# Design review: an antibody Fv against a MIP18 family-like domain

A tryptophan in the C-terminal loop is the landmark of this site on a MIP18 family-like domain-containing protein from Rhodospirillales. Both chains of the starting Fv pack against it.

Target sequence: MITEDEIREALRQVIDPDVGVNIVDLGLVESIRVAPEGIYVDLIMTTPACPQSAYLADQSERVAREAAKDELPVSVEVLDSPFWEPSRMSASAKAIMGWPG

Starting Fv: VH: QVQLVQSGAEVKKPGASVKVSCKASGYTSIHFRTNWMRQAPGQGLEWMGWINIDDGATTYADKFQGRVTFTLDTSISTAYMELSRLRSDDTAVYYCARTITKLPLLPSIKWGQGTLVTVSS VL: DVVMTQSPLSLPVTLGQPASISCRSSQSVLYSNGFSLLHWYLQKPGQSPQLLIYLVSKRFWGVPDRFSGSGSGTDFTLKISRVEAEDVGVYYCMQNLQGLYTFGQGTKLEIK

Predicted complex (target, then binder):
Amino acid sequence: MITEDEIREALRQVIDPDVGVNIVDLGLVESIRVAPEGIYVDLIMTTPACPQSAYLADQSERVAREAAKDELPVSVEVLDSPFWEPSRMSASAKAIMGWPG
Amino acid sequence: QVQLVQSGAEVKKPGASVKVSCKASGYTSIHFRTNWMRQAPGQGLEWMGWINIDDGATTYADKFQGRVTFTLDTSISTAYMELSRLRSDDTAVYYCARTITKLPLLPSIKWGQGTLVTVSS
Amino acid sequence: DVVMTQSPLSLPVTLGQPASISCRSSQSVLYSNGFSLLHWYLQKPGQSPQLLIYLVSKRFWGVPDRFSGSGSGTDFTLKISRVEAEDVGVYYCMQNLQGLYTFGQGTKLEIK
């Protein structure tokens, strides 16, 4: 069975087109759950009512399904909370934003 | 390490124009907006406007509308600010600073070192 | 246009004593997600401004915990619990709602 870590690693392929950083490093992945019946991914957006949310959810579903070799259904939800904030970014994403190393 | 490096100090006569450059280095592929500010001697910071690196769209603060022009040379990662019809009260240090337009919660973090423009007869 | 008003404009302080700076906006700086887009910069003598506090109360990287920000609505405060010699400079509040920057007049902090 595919692991949560394997799904998270695959999600690094999904790039936020407005920011140019993958959704894992940007801090958009709130949770991942791998269960016998399916894979569940919760996302948050950098802004409320983000026009890219459907695109990001669709790409996340595709990537997760491919990583699981189409053996499990994938459900991706875009949550209204918690609100995204800069502290959710990885060190590499922060460096791109000009934060000291 | 990300940096914004501005062009050197300038001395101009009233009525002339000045063009200040702001070159970015150490940044990767991100959509930026370059803000321009100035600070007259002993005075506070004053925002002049911004230019989007993506599409070249500009906004100018009302005080500078018609006298300031922002331009880009993306091939060398450089933004320019040109101020025309200079007068003595345009003497100031001019700063550039960047923001990411799609992350509105982040204000400008890195500022250029500043460029002193002196306007004297 | 949003007008940012700081007080005091000049702030002489004895080393080790607290300092407080007020910033008032002419209208709300509240963003749709519930954060107020109010930030504080410190400009030390001879330097470019550096980010100190963002989103009212969040300390930027490397900022000592003696600095704190608070406020809501249109009234905001920066506090320094114990002023040190390195804190000398001009403090600016700034709002960036709608991507348009407005700075307060600045507060010059000096050691007396």
């Amino acid at each position: 069975m595919i692991t949560e870590d394997e799904i998270r690693e695959a999600l690094r392929q999904v790039i936020d087109p407005d920011v140019g950083v993958n959704i894992v490093d940007l801090g958009l992945v709130e949770s991942i759950r791998v269960a016998p019946e399916g894979i569940y991914v919760d996302l948050i957006m950098t802004t409320p009512a983000c026009p890219q949310s459907a695109y990001l959810a669709d790409q996340s579903e595709r990537v997760a399904r491919e990583a699981a070799k189409d053996e499990l259904p994938v459900s991706v939800e875009v949550l209204d909370s918690p609100f995204w904030e800069p502290s959710r970014m990885s060190a590499s994403a922060k460096a791109i934003m000009g934060w000291p190393g | 390490q990300v940096q914004l490096v501005q062009s050197g100090a300038e001395v101009k006569k009233p009525g002339a124009s000045v063009k200040v450059s702001c070159k970015a280095s150490g940044y990767t592929s991100i959509h930026f907006r370059t803000n321009w500010m100035r600070q007259a001697p002993g005075q506070g910071l004053e925002w002049m406007g911004w230019i989007n690196i993506d599409d070249g769209a500009t906004t100018y603060a009302d005080k500078f509308q018609g006298r300031v022009t922002f331009t880009l040379d993306t091939s060398i990662s450089t933004a320019y600010m040109e101020l025309s019809r200079l007068r003595s009260d345009d003497t100031a240090v001019y700063y550039c600073a960047r923001t990411i337009t799609k992350l509105p919660l982040l204000p400008s973090i890195k500022w250029g070192q500043g460029t002193l423009v002196t306007v004297s007869s | 246009d949003v007008v940012m008003t700081q007080s005091p404009l000049s702030l002489p302080v004895t080393l080790g004593q607290p300092a407080s700076i007020s910033c008032r906006s002419s209208q709300s700086v509240l963003y749709s997600n519930g954060f107020s887009l109010l930030h504080w910069y410190l400009q030390k003598p001879g330097q470019s401004p550096q980010l100190l506090i963002y989103l009212v109360s969040k300390r930027f990287w490397g900022v000592p915990d003696r600095f704190s920000g608070s406020g809501s609505g249109t009234d905001f405060t920066l506090k320094i619990s114990r002023v040190e010699a390195e804190d000398v400079g001009v403090y600016y509040c700034m709002q960036n709602l709608q991507g348009l920057y407005t700075f307060g007049q600045g507060t010059k902090l000096e050691i007396k």

That tryptophan is target W99. The site also takes in target P17–V19, T46–P48, F83–P86 and I96–P100. Numbering runs sequentially along each chain and follows no antibody scheme. All structures and binding effects here are computed rather than measured. Each variant is built on the running best and compared with it.

## Heavy-chain I109V + K110D, light-chain Y54R

The predicted effect is negative. Heavy-chain I109 and light-chain Y54 originally rest on target W99, with heavy-chain K110 against target G98. The variant cannot be placed reliably, so its contacts are unknown. A charged arginine may suit the tryptophan's surroundings poorly, but any of the mutations could be responsible.

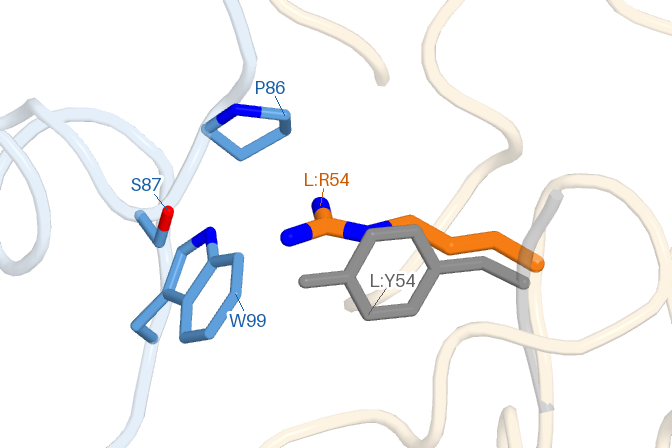
Light-chain Y54R overlaid on the earlier pose, with the old side chain gray, the new one orange and target P86, S87 and W99 blue. The close-ups each come from a single predicted structure, whose polar contacts are dashed; the text goes by what most predictions agree on, which may be fewer bonds.

## Light-chain Y31W + S32I

The modelled interaction gets weaker. In the starting CDR-L1, Y31 lies against target P48, which S32 only grazes. The larger pair might crowd this proline, though there is no dependable pose to check that against.

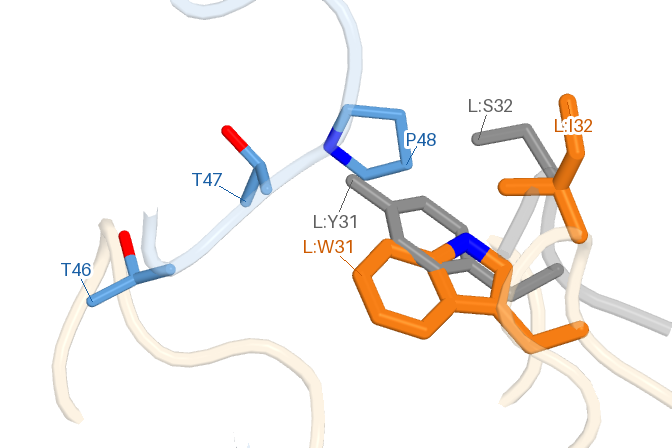
Light-chain Y31W + S32I beside target T46, T47 and P48.

## Heavy-chain I100Y + L103N, light-chain Y31F

This variant is a predicted loss. Beforehand, heavy-chain L103 in CDR-H3 sits among target V19, T46, W84 and M97, heavy-chain I100 meets target M97, and light-chain Y31 meets target P48. The new geometry is uncertain. Putting a polar asparagine in a mostly nonpolar cluster is one plausible cost.

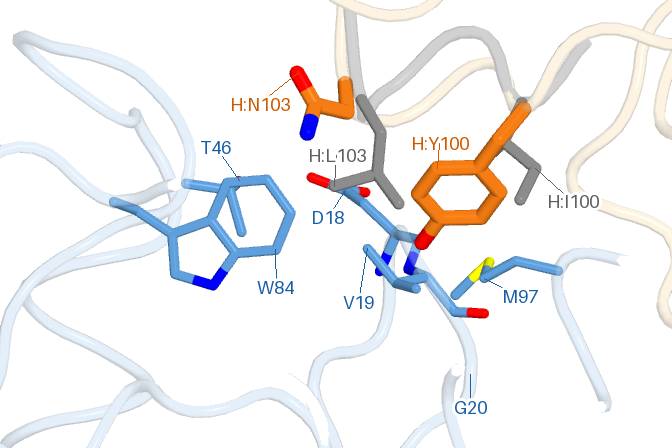
Heavy-chain I100Y + L103N on the earlier pose, near target V19, T46, W84 and M97.

## Heavy-chain L106M + I109A

The modelled interaction gets stronger, and this becomes the running best. In CDR-H3, L106 touches target P86 and W99; M106 keeps both and also reaches target W84, M89 and M97. The smaller A109 stays on target W99, now joined by heavy-chain P107 and light-chain L51, while heavy-chain F32 meets target M97.

A flexible, unbranched methionine probably follows this hydrophobic surface better, and alanine may let its neighbours settle closer.

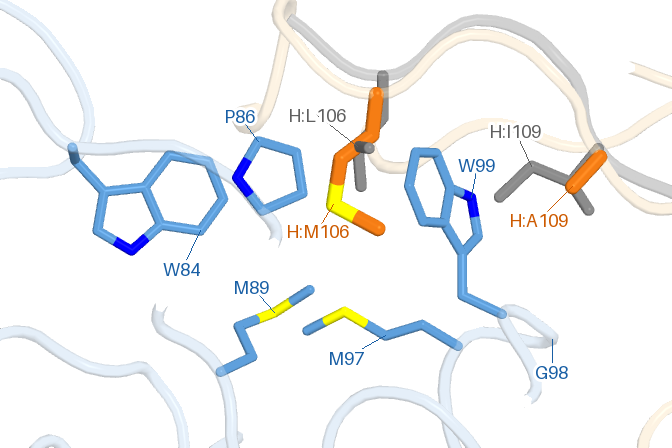
Heavy-chain L106M + I109A with target W84, P86, M89, M97 and W99.

## Heavy-chain T101Y, light-chain F60M

The predicted effect is positive, so both mutations carry forward. Heavy-chain position 101 makes no lasting target contact with either side chain, and light-chain M60 in CDR-L2 covers target W99 and P100 as F60 does. Elsewhere, heavy-chain Y27 reaches target I96, while target E85 gains a hydrogen bond from light-chain Y54 and packing from light-chain K58. The benefit may therefore be indirect.

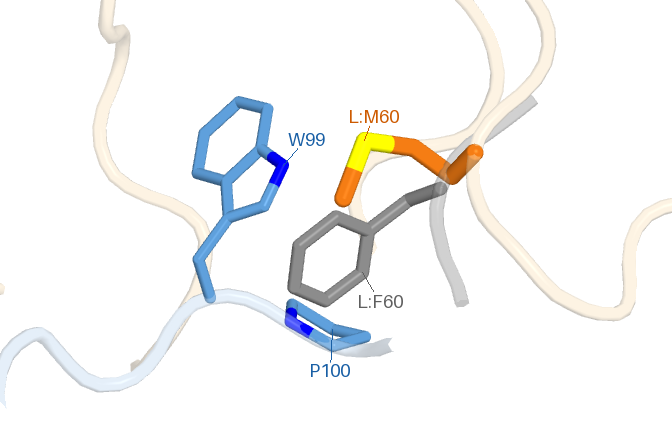
Light-chain F60M next to target W99 and P100.

## Heavy-chain H31Y, light-chain Y31T + W61Y

Together these give a predicted loss. Heavy-chain Y31 extends the histidine's contact with target D18 to P17 and V19, hydrogen-bonding to the P17 backbone. However, light-chain T31 lets go of target P48, and light-chain Y61 keeps target G101 but loses P100. Some packing on target F83 and W84 also disappears. The lost nonpolar contacts may outweigh the additions in CDR-H1.

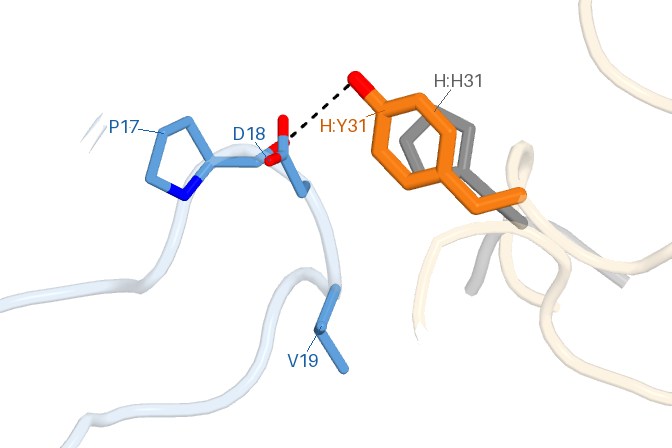
Heavy-chain H31Y alongside target P17, D18 and V19.

## Heavy-chain L103F, light-chain S32F

The modelled interaction weakens. Heavy-chain F103 retains the leucine's partners and adds target L26, while light-chain F32 makes fuller contact with target P48. The contacts do not explain the loss, although rigid rings could introduce strain.

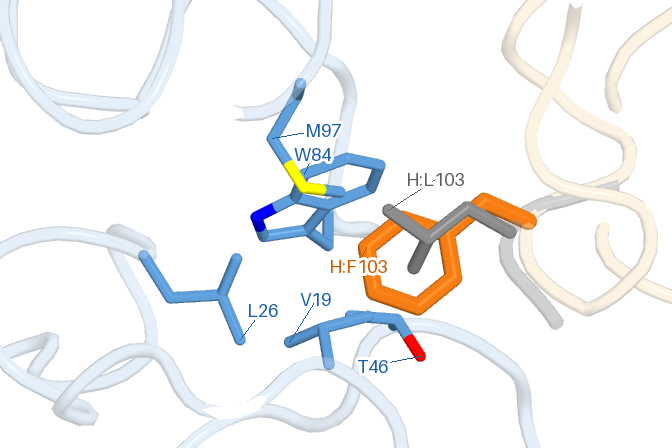
Heavy-chain L103F among target V19, L26, T46, W84 and M97.

## Heavy-chain I100N, light-chain F35Y + M60F

The result is a large predicted loss. In the running best, heavy-chain I100 touches target M97, light-chain F35 touches target F83, and light-chain M60 touches target W99 and P100. No trustworthy pose emerges for the variant. Added polarity beside target M97 or F83 may hurt, as may undoing light-chain F60M.

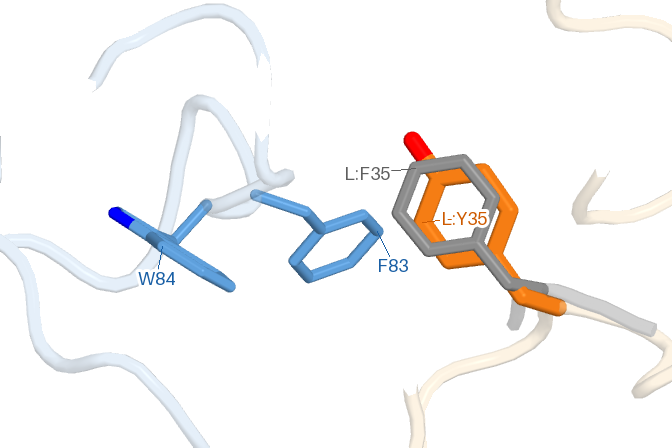
Light-chain F35Y superimposed on the earlier pose, near target F83 and W84.

## Heavy-chain F32L + M106L

Here the predicted effect is negative. Heavy-chain L32 drops the phenylalanine's contact with target M97, and heavy-chain L106 holds target W84, P86 and W99 but no longer reaches M89 or M97. CDR-H1 also loses its packing on target I96. Thinner coverage around the target methionines is a likely cause, with both mutations implicated.

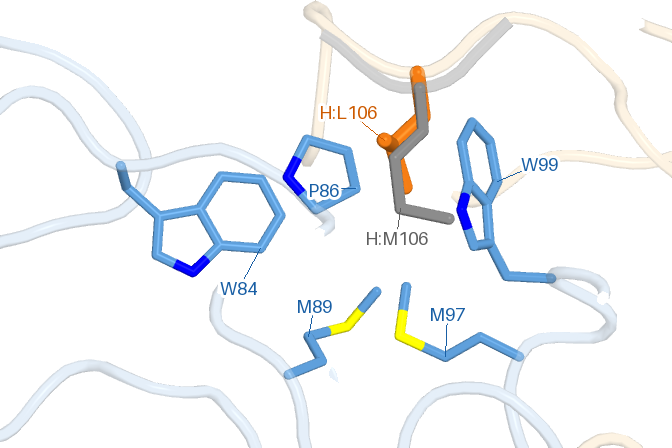
Heavy-chain M106L facing target W84, P86, M89, M97 and W99.

## Heavy-chain K102N + A109F

The modelled interaction gets much weaker. K102N removes the charge behind a salt bridge to target D18, and A109F puts a bulky ring where a methyl group meets target W99. Either could matter, and the variant's placement is too uncertain to show what happens.

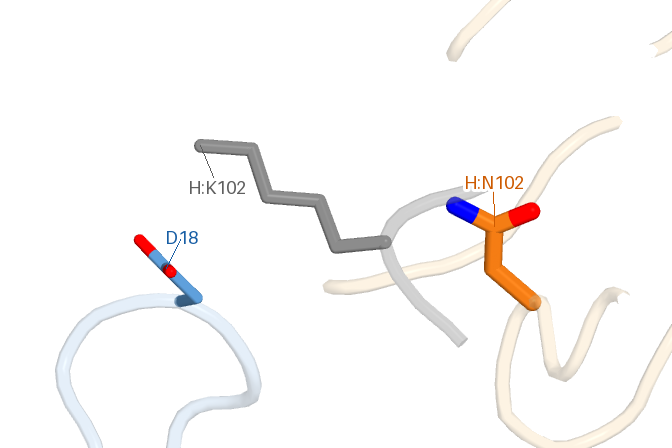
Heavy-chain K102N laid onto the earlier pose beside target D18.

## Light-chain F35R + L55I

This pair brings a predicted loss. Light-chain F35 rests on target F83 and light-chain L55 grazes target E85, whereas neither replacement holds a steady contact. Light-chain K58 trades packing on target E85 for a salt bridge, and the hydrogen bond from light-chain Y54 goes. The ion pair apparently fails to make up for these losses.

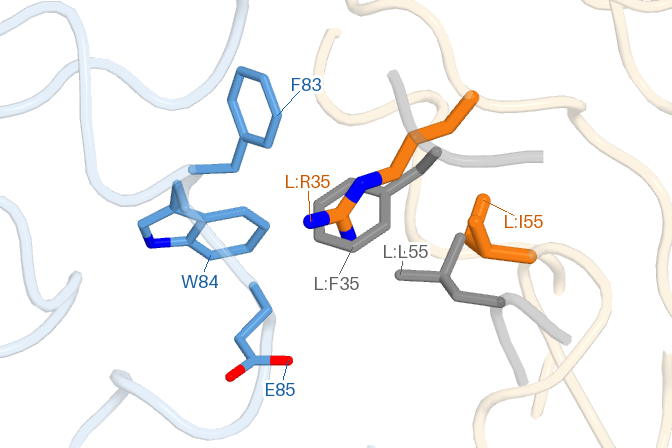
Light-chain F35R + L55I near target F83, W84 and E85.

## Heavy-chain I30V + I100V + P104I

A predicted gain makes this the running best. Heavy-chain V100 keeps target M97 and adds V19, while heavy-chain V30 loosens its hold on target I96 and M97, and heavy-chain I104 leaves target T47. In CDR-H1, S29 now hydrogen-bonds to the backbone of target G20, and H31 packs against target V19 and forms a backbone-to-backbone hydrogen bond with it.

The smaller valines may let CDR-H1 settle along this target loop. The gain comes despite losing the heavy-chain K102 salt bridge to target D18 and the light-chain Y54 hydrogen bond to target E85.

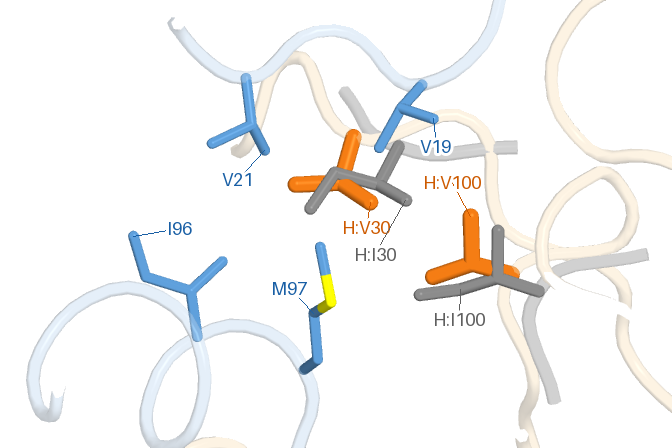
Heavy-chain I30V + I100V with target V19, V21, I96 and M97.

## Light-chain S32I + Y54H

The modelled interaction strengthens, and both mutations are kept. Light-chain I32 takes over packing on target P48 from light-chain Y31, plausibly because an aliphatic side chain suits the proline ring better than serine does. Framework residue H54 touches target P86 and W99 just as the tyrosine does, so its contribution is unclear. The earlier loss with light-chain Y31W + S32I may thus reflect the tryptophan or the different background.

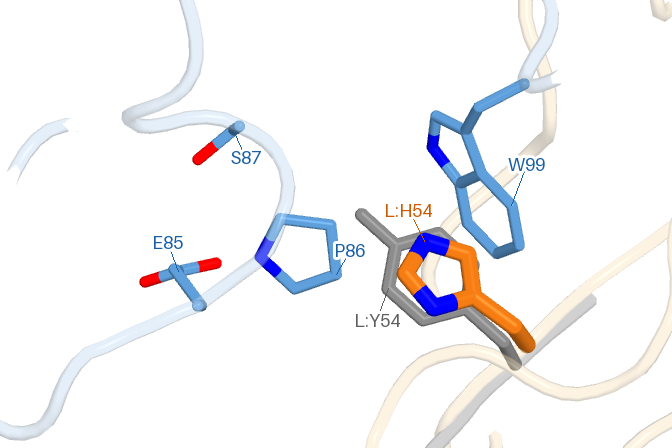
Light-chain Y54H beside target E85, P86, S87 and W99.

## Heavy-chain S29R, light-chain N33S

The predicted effect is roughly neutral, and the running best stands. Heavy-chain position 29 only brushes target V19 and G20 with either side chain, and light-chain S33 preserves the asparagine's contact with target F83. Both positions appear to have some tolerance.

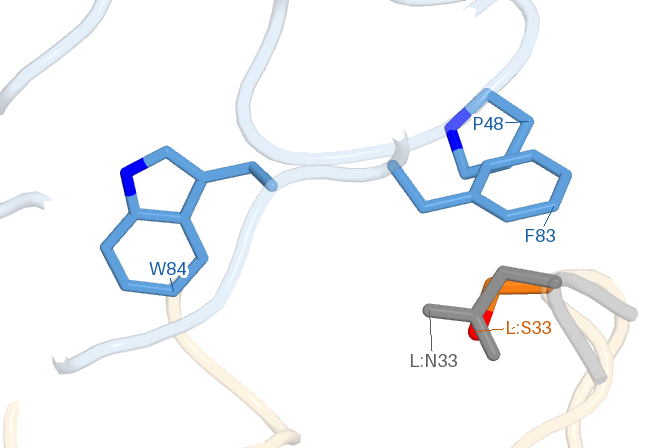
Light-chain N33S near target P48, F83 and W84.

## Heavy-chain M106L, light-chain H54Y

These reversions produce a large predicted loss. Heavy-chain L106 retains target P86, M89 and W99 but gives up W84 and M97, while light-chain Y54 has the same partners as the histidine. This points toward the leucine's shorter reach, although the two effects are not separated.

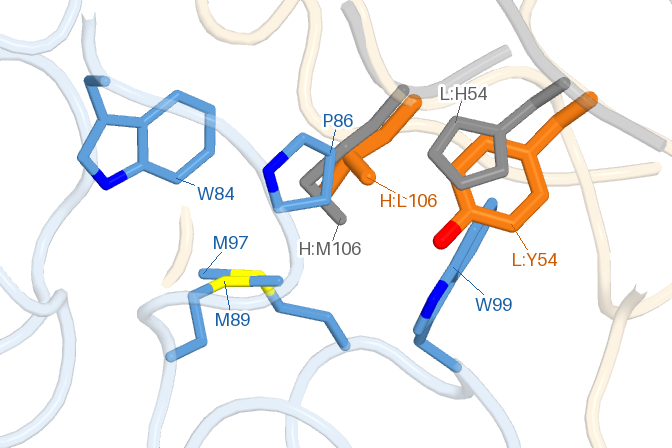
Heavy-chain M106L and light-chain H54Y with target W84, P86, M89, M97 and W99.

## The combined mutations

The best design carries heavy-chain I30V + I100V + T101Y + P104I + L106M + I109A and light-chain S32I + Y54H + F60M. Its modelled interaction is far stronger than that of the starting Fv, and its interface is predicted with confidence.

Final Fv: VH: QVQLVQSGAEVKKPGASVKVSCKASGYTSVHFRTNWMRQAPGQGLEWMGWINIDDGATTYADKFQGRVTFTLDTSISTAYMELSRLRSDDTAVYYCARTVYKLILMPSAKWGQGTLVTVSS VL: DVVMTQSPLSLPVTLGQPASISCRSSQSVLYINGFSLLHWYLQKPGQSPQLLIHLVSKRMWGVPDRFSGSGSGTDFTLKISRVEAEDVGVYYCMQNLQGLYTFGQGTKLEIK

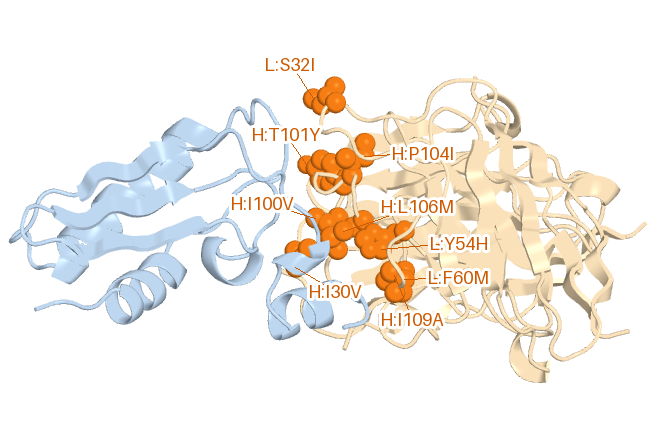
The whole final complex, with the target pale blue, the binder pale orange and side chains that differ from the start as orange spheres.

## What the target wants

The predictions favor a largely hydrophobic CDR-H3 spread across target V19, W84, P86, M89, M97 and W99. On the heavy chain, that means a long, flexible methionine at 106, leucine at 103, a compact valine at 100 and a small alanine at 109. Heavy-chain F32 adds cover for target M97, and heavy-chain H31 hydrogen-bonds to the backbone of target P17–V19. Heavy-chain K102 stays against target D18, though its salt bridge appears dispensable.

On the light chain, the favored arrangement has L51, H54 and M60 around target W99, aromatic W61 on target P100 and aliphatic I32 on target P48. Positively charged light-chain K58 pairs with target E85.

Because mutations come in groups, each preference is an inference. The predictions argue against asparagine at heavy-chain 100, 102 or 103, aromatic rings at heavy-chain 100, 103 or 109, arginine at light-chain 35 or 54, and a return to leucine at heavy-chain 106. Overall, they favor nonpolar side chains that fit closely over those that simply add bulk.